# Shaping a minibinder against a RelE/ParE family toxin

The binder covers a patch of helix and strand on a gammaproteobacterial RelE/ParE family toxin, part of a type II toxin-antitoxin system. This surface mixes nonpolar side chains with charged ones, most of them positive.

Target sequence: MANYPLRFQSRAEKDLAGLPRKDQIHIIKGITALQNNLFGDIKKLKSTHPEYRLRVGDYRILFEIVDSIIIIHRVGHRREIYR

Starting minibinder, 77 residues: QKFSYKEMAEEVKKMEKLIKRSPGDGDYQKLRSALLRVLYELLVEFQRGEGDEEKREEYEEELRILLSFLASLIAQQ

Predicted complex (target, then binder):
């Protein structure tokens, strides 16, 4: 019932659009669950912007919440998104 | 309930019309285009898998997930 509106930053759109079909679908399932009352494997990253990370298999979704809107900044493989 | 290929193809075509009718103001154009392409790819696999009930159900589920997600993106405009 509690459904958070979703926005993608330009970089996150490119990230997701460039992934293989099965990975796109898996990530979309995870993001849809996140929209539903913040369900998922979420971690708050210290002193980092955006400050939240959602784990979906080998992928990480970096996001923030502003005025109850989920704003997706990055979507990437765990090896490439952490530095 | 199970959808025939014809029924599923109609849903994908309706989504394409919605995406193309929505103004290209930059919001999610790249993502919508990419996912529309995936919808058509899945539709082909759905048709090819009609003899394999397990694969057919998997592709139908994926199609429904993407259709619902795209509808949600458009509705948030």
């Amino acid at each position: 019932m509690a459904n958070y509106p979703l926005r993608f930053q330009s970089r996150a759109e490119k990230d997701l659009a460039g992934l293989p079909r099965k990975d796109q679908i898996h990530i979309i399932k995870g993001i849809t669950a996140l929209q539903n009352n913040l369900f998922g494997d979420i971690k708050k990253l210290k002193s980092t912007h955006p400050e939240y990370r959602l784990r979906v298999g080998d992928y990480r979704i970096l996001f923030e919440i502003v005025d109850s809107i989920i704003i997706i900044h990055r979507v990437g493989h765990r090896r490439e998104i952490y530095r | 309930q199970k959808f025939s290929y014809k029924e599923m193809a109609e849903e994908v075509k309706k989504m394409e019309k919605l995406i193309k009718r929505s103004p290209g103001d930059g919001d999610y154009q790249k993502l919508r285009s990419a996912l529309l392409r995936v919808l058509y790819e899945l539709l082909v696999e759905f048709q090819r898998g009609e003899g394999d009930e397990e694969k057919r159900e998997e592709y139908e589920e994926e199609l429904r997930i993407l259709l619902s997600f795209l509808a949600s993106l458009i509705a948030q405009q």

The binder's second and third helices meet the target's strand around Phe8 and its helical surface from Glu13 to Lys29. All structures here, and all verdicts on whether binding improves, declines or holds, are computed rather than measured. Each candidate carries replacements in the parent, the best binder design up to that point.

## 1. Position 42

The replacement is leucine 42 to alanine, in the second helix, where the leucine rests against target Arg21 and Ile25. In this variant, predicted recognition of the target is poorer, so the parent stays. Alanine only grazes Arg21 and no longer reaches Ile25, which suggests it is too short to cover this surface.

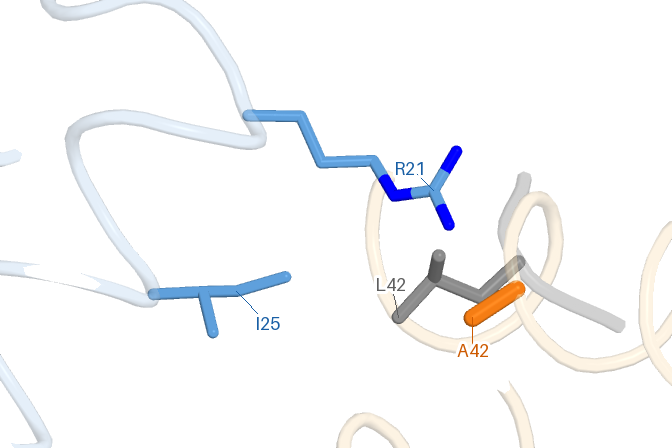
Leucine 42 to alanine, with the old side chain gray, the new one orange, and target Arg21 and Ile25 blue. Dashes in these pictures mark polar contacts in a single prediction; the description keeps to bonds found in a majority of the models.

## 2. Position 76

Glutamine 76 to tryptophan alters a third-helix residue that touches target Pro5 and hydrogen-bonds to the backbone of target Leu6. The binder bearing it is predicted to perform like the parent, which is retained. Tryptophan keeps the Pro5 contact but loses the bond, while binder Glu41 gains a salt bridge to target Arg21. The bond may be dispensable, or its loss offset.

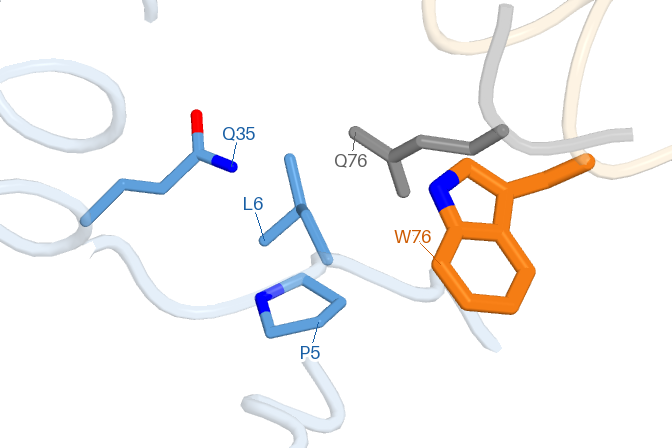
Glutamine 76 to tryptophan, with target Pro5, Leu6 and Gln35.

## 3. Position 30

Lysine 30 to leucine changes a second-helix residue that only brushes target Lys14 and Ala17. For this target, the variant is a better predicted binder and becomes the parent. Leu30 lies against target Glu13, Lys14 and Ala17, and its backbone hydrogen-bonds to Glu13. The gain could reflect closer packing or the removal of a positive charge beside Lys14.

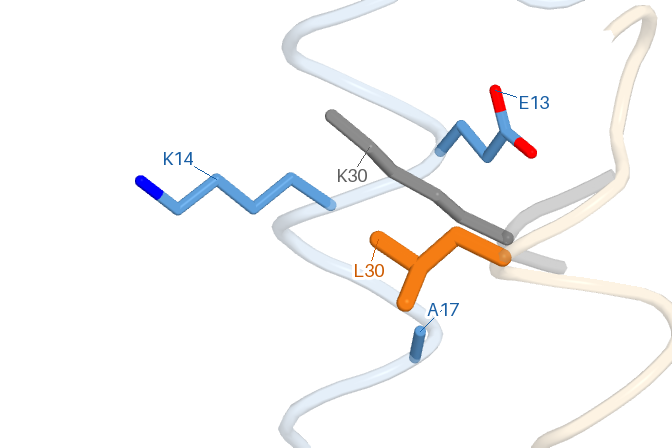
Lysine 30 to leucine, with target Glu13, Lys14 and Ala17.

## 4. Position 38

Valine 38 to alanine trims a second-helix side chain that contacts target Arg21 and Ile25. With the parent as baseline, the replacement raises predicted affinity and is carried forward. Ala38 still meets Arg21, and binder Leu35 now reaches target Gln24. A smaller side chain may let the helix settle more snugly.

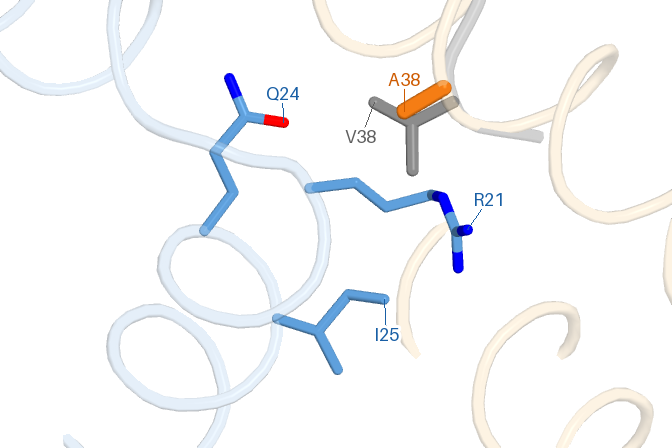
Valine 38 to alanine, with target Arg21, Gln24 and Ile25.

## 5. Positions 28, 68 and 76

This candidate combines tyrosine 28 to methionine, serine 68 to alanine and glutamine 76 to alanine. Tyr28, in the second helix, touches target Phe8 and Glu13 and bonds to the Phe8 backbone. Gln76 bonds to target Leu6, while Ser68 has no lasting contact. With all three present, the binder's grip is expected to hold, and the parent stays.

Met28 keeps only Glu13, and neither alanine engages the target. Binder Leu30 loses target Glu13 and Lys14, and binder Asp25 nears the like-charged Glu13. A new hydrogen bond from binder Asp27 to target Ser10 may compensate.

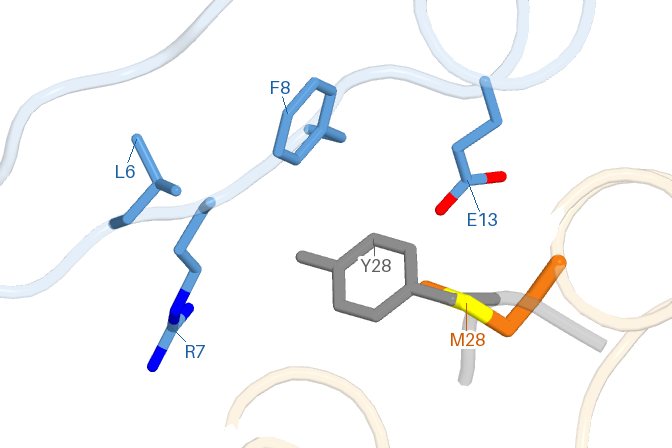
Tyrosine 28 to methionine, with target Leu6, Arg7, Phe8 and Glu13.

## 6. Position 40

Tyrosine 40 to arginine changes a second-helix residue with no persistent target contact. Checked in silico, it looks like a wash and is set aside. Arginine finds no partner either, which probably explains the indifference.

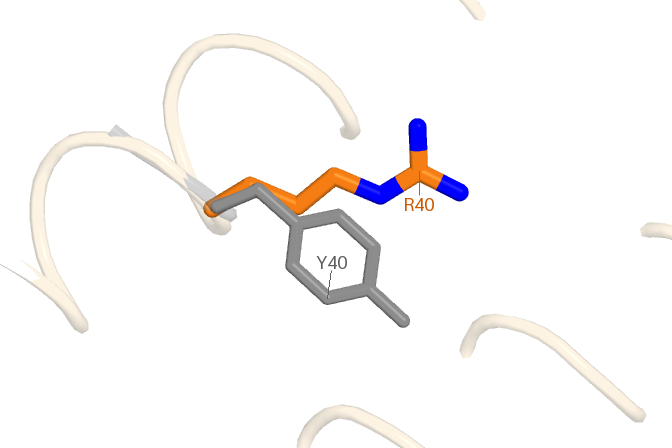
Tyrosine 40 to arginine, with no target residue near enough to draw.

## 7. Position 76

Glutamine 76 to serine shortens the side chain that bonds to the backbone of target Leu6. Predicted recognition is intact in this variant, and the parent stays. Serine makes no lasting contact, so that bond appears to contribute little.

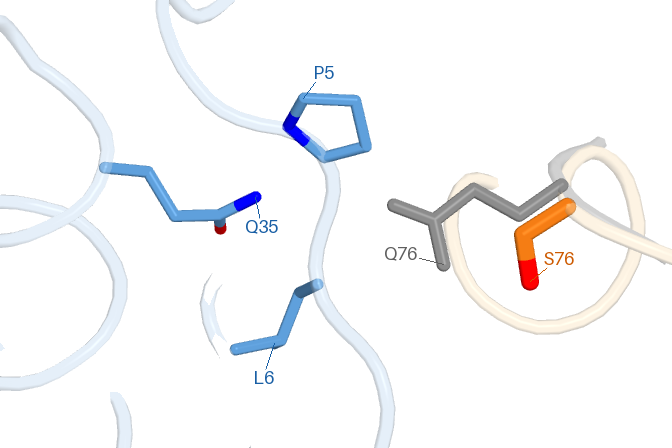
Glutamine 76 to serine, with target Pro5, Leu6 and Gln35.

## 8. Position 62

Glutamate 62 to glutamine neutralizes a third-helix residue that forms a salt bridge with target Arg21 and leans on target Ile25. The binder bearing it performs like the parent in the model and is not adopted. Glutamine gives up the bridge but keeps Ile25. Exposed ion pairs often add little because water competes for both charges, as may happen here.

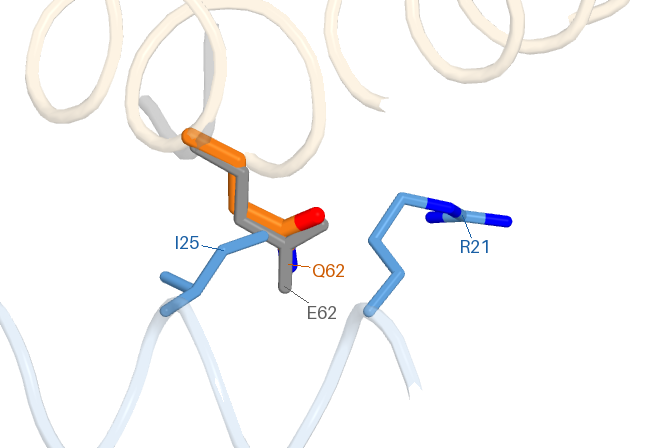
Glutamate 62 to glutamine, with target Arg21 and Ile25.

## 9. Position 29

Glutamine 29 to threonine alters a second-helix residue whose backbone hydrogen-bonds to target Glu13. Toward the target, the variant is predicted to be as good a binder as the parent, which stays. Threonine only skims Glu13, suggesting that little depends on this position.

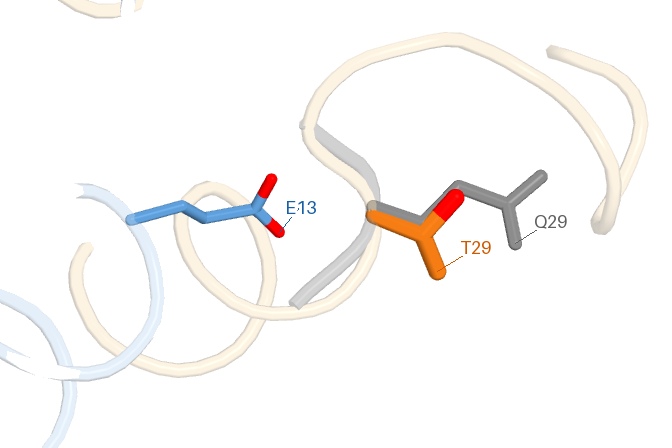
Glutamine 29 to threonine, with target Glu13.

## 10. Position 42

Leucine 42 to methionine puts an unbranched chain where leucine lies against target Arg21. Relative to the parent, it lowers predicted affinity and is dropped. Methionine also meets Arg21, so the contacts do not explain the decline. Since alanine fares worse too, leucine's particular shape may matter.

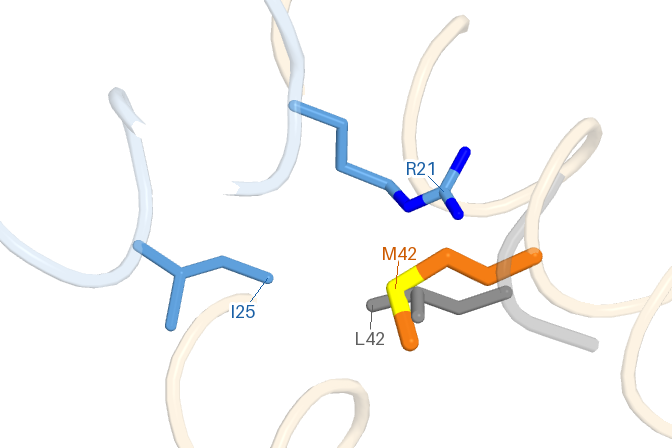
Leucine 42 to methionine, with target Arg21 and Ile25.

## 11. Position 30

Leucine 30 to glutamate places an acid where leucine touches target Glu13, Lys14 and Ala17. With glutamate present, the binder's hold is expected to stay the same, and the parent keeps leucine. The backbone bond to Glu13 survives, but the packing disappears. The earlier gain here may therefore owe more to removing lysine's positive charge than to adding nonpolar contact.

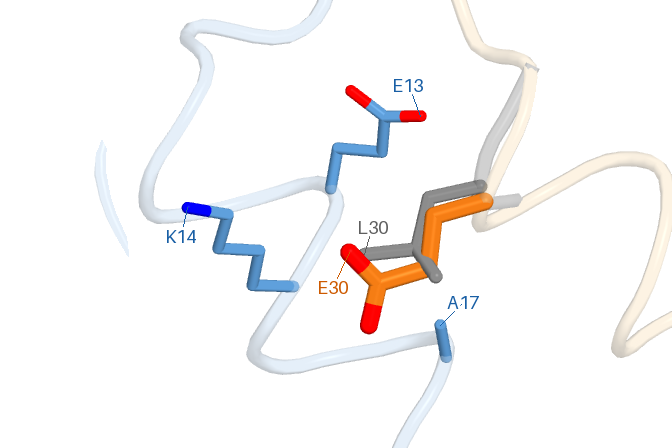
Leucine 30 to glutamate, with target Glu13, Lys14 and Ala17.

## 12. Position 58

Glutamate 58 to leucine changes a third-helix residue that has no stable target partner. Checked computationally, it looks like an even trade, and the parent stays. Leucine also remains unengaged, so its nonpolar surface probably goes unused.

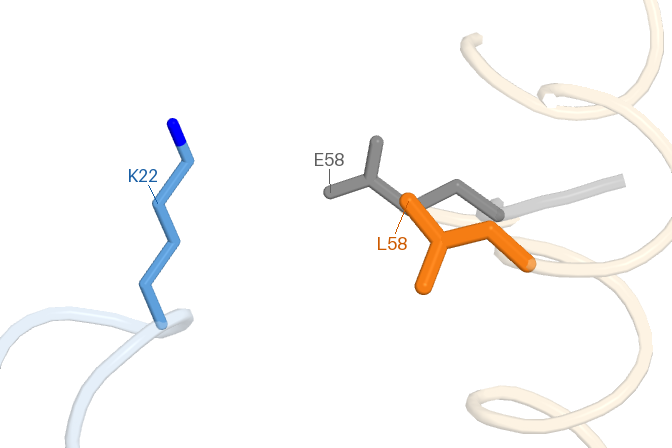
Glutamate 58 to leucine, with target Lys22.

## 13. Positions 28, 66 and 69

The replacements are tyrosine 28 to tryptophan, leucine 66 to isoleucine and phenylalanine 69 to tyrosine. Tyr28 contacts target Phe8 and Glu13. In the third helix, Leu66 meets target Ile25, and Phe69 nestles against target Leu6, Phe8 and Ile28. Predicted recognition is far poorer in this variant, which is discarded.

Ile66 and Tyr69 keep the same partners, but Trp28 loses Phe8, and binder Leu30 and Leu31 lose their backbone bonds to Glu13. A hydroxyl in a nonpolar site or the bulk of tryptophan could be responsible, but neither is tested alone.

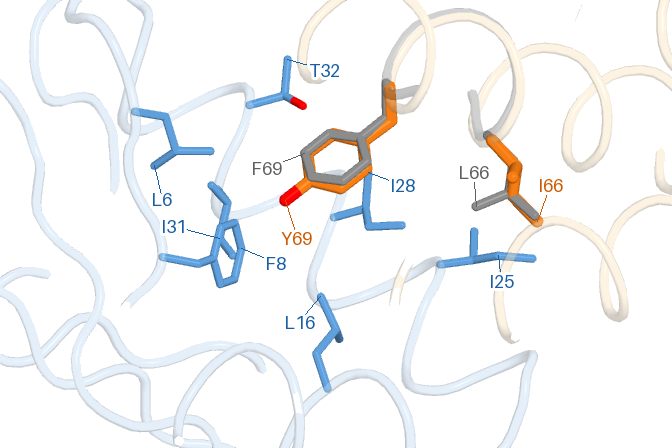
Phenylalanine 69 to tyrosine and leucine 66 to isoleucine, with target residues including Leu6, Phe8, Ile25 and Ile28.

## 14. Position 69

Phenylalanine 69 to threonine puts a small polar residue in place of the ring against target Leu6, Phe8 and Ile28. The binder bearing it is predicted to underperform the parent by a wide margin and is dropped. Threonine loses Leu6, and binder Tyr28 loses its hold on Phe8 and its packing against target Glu13. New contacts elsewhere, including binder Ile65 with Ile28, do not compensate. This hydrophobic patch appears to need a large nonpolar partner.

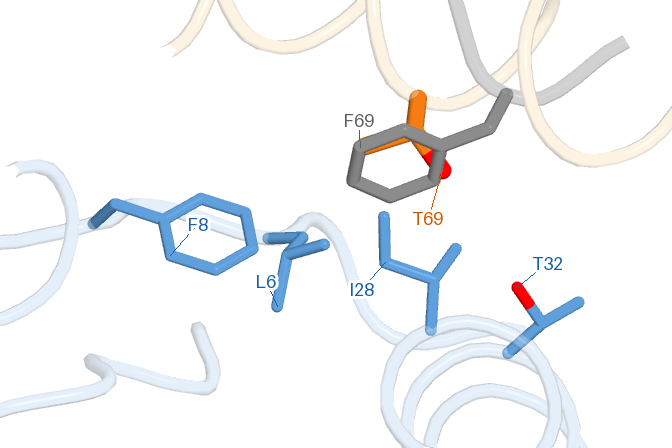
Phenylalanine 69 to threonine, with target Leu6, Phe8, Ile28 and Thr32.

## 15. Positions 19, 32 and 34

This candidate joins isoleucine 19 to valine, in the first helix, with arginine 32 to leucine and alanine 34 to serine, in the second. Only Ala34 has a steady partner, target Ala17. For this target, the variant is a better predicted binder, and all three replacements are carried forward.

Ser34 stays against Ala17 and adds hydrogen bonds to its backbone and to target Gln24, while Val19 and Leu32 remain unengaged. Binder Asp27 gains target Ser10, Tyr28 trades target Phe8 for a backbone bond to target Glu13, and Leu30 loses its own bond to Glu13. Serine's hydroxyl is a plausible contributor, though no variant isolates it.

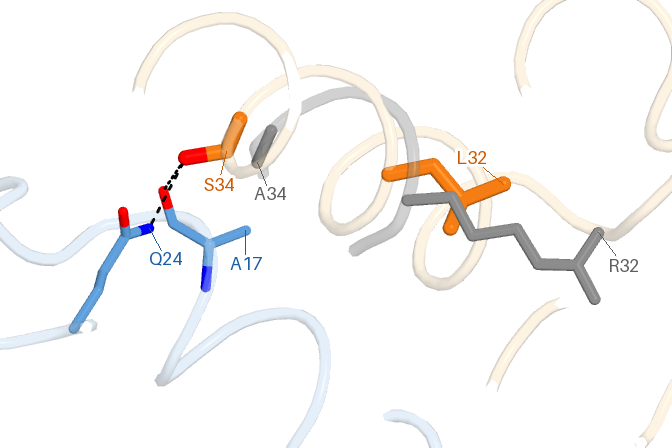
Alanine 34 to serine and arginine 32 to leucine, with target Ala17 and Gln24.

## 16. Positions 28, 37 and 66

Tyrosine 28 to methionine comes with arginine 37 to lysine and leucine 66 to isoleucine. Tyr28 contacts target Glu13, Leu66 touches target Ile25, and second-helix Arg37 has no regular partner. Together the replacements keep predicted affinity at the parent's baseline and are not adopted. Each new residue mirrors the old one's contacts, probably explaining the tie. Binder Phe69 gains target Leu16, while Leu30 loses target Ala17.

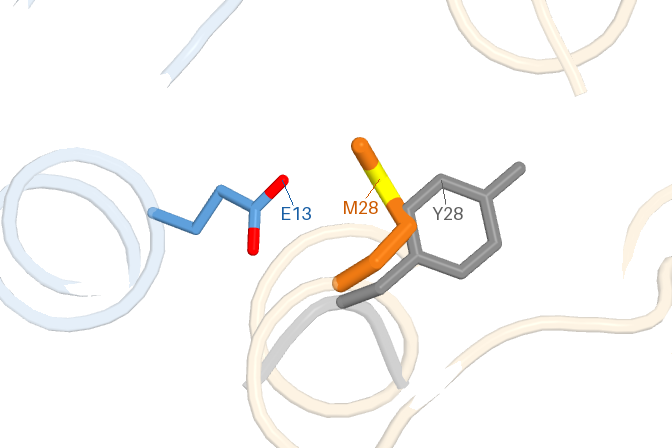
Tyrosine 28 to methionine, with target Glu13.

## 17. Position 72

Serine 72 to valine changes a third-helix residue without lasting target contact. With valine present, the binder's grip is expected to hold, and the parent stays. Valine just brushes target Gln35, and binder Phe69 and Gln76 pick up target Leu6. The position seems too peripheral to matter much.

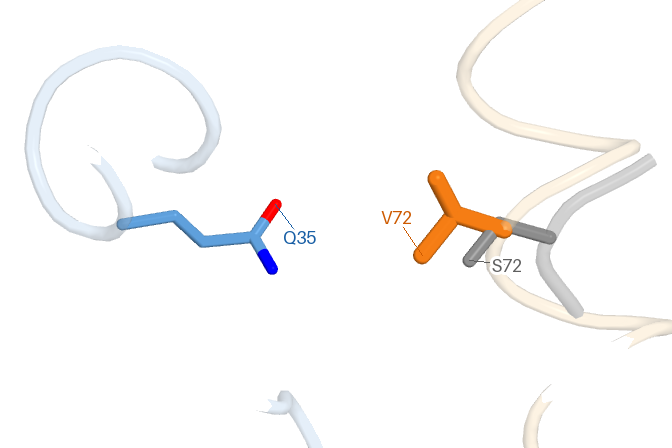
Serine 72 to valine, with target Gln35.

## 18. Positions 30, 62 and 73

The replacements are leucine 30 to tryptophan, glutamate 62 to leucine and leucine 73 to isoleucine. Leu30 touches target Ala17, Glu62 meets target Ile25 and pairs with target Lys29, and third-helix Leu73 rests on target Phe8. Checked in silico, the combination looks like a large downgrade and is discarded.

Trp30 spreads across target Lys14, Ala17 and Gly18, Leu62 keeps Ile25 without the salt bridge, and Ile73 loses Phe8. Packing also lapses between binder Asp27 and target Ser10, and between binder Leu42 and target Arg21. Crowding by tryptophan, the lost charge or the uncovered Phe8 could each contribute.

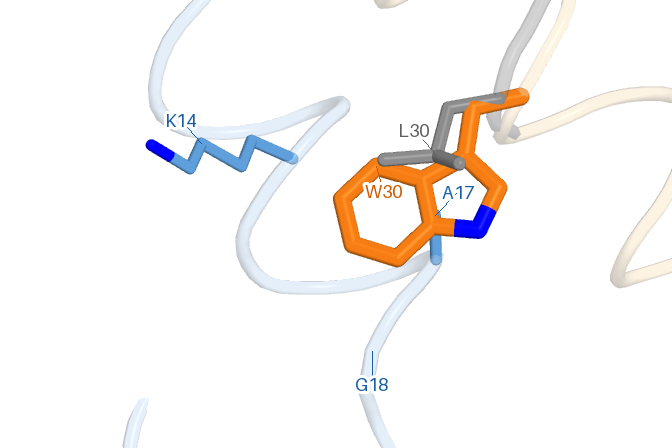
Leucine 30 to tryptophan, with target Lys14, Ala17 and Gly18.

## The resulting design

Candidate 15 is the best overall, with a confidently modelled interface and far better predicted binding than the start. It carries isoleucine 19 to valine, lysine 30 to leucine, arginine 32 to leucine, alanine 34 to serine and valine 38 to alanine.

Final sequence: QKFSYKEMAEEVKKMEKLVKRSPGDGDYQLLLSSLLRALYELLVEFQRGEGDEEKREEYEEELRILLSFLASLIAQQ

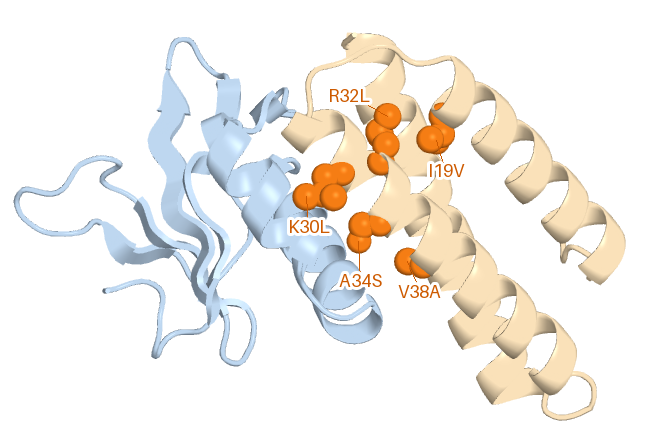
The final complex, with the target pale blue, the binder pale orange and side chains that differ from the start as orange spheres.

## What this target wants

The predictions favor nonpolar coverage of target Phe8, Leu16, Ile25 and Ile28. The clearest preferences are for phenylalanine at binder position 69 and leucine at 42. Binder Leu31, Leu35, Leu66 and Leu73 complete this surface, though none is tested alone.

Along the binder's second helix, they favor a small residue at 38 and leucine or glutamate over lysine at 30. Serine at 34, bonding to target Ala17 and Gln24, is favored in combination with Val19 and Leu32. Binder positions 29, 40, 58, 72 and 76 tolerate the replacements tried, and 62 accepts glutamine.

The predictions argue against shrinking binder Phe69, exchanging Leu42 for alanine or methionine, or placing lysine beside target Lys14. Tryptophan at binder position 28 or 30 also warrants caution, although each appears only alongside other replacements that may share the blame.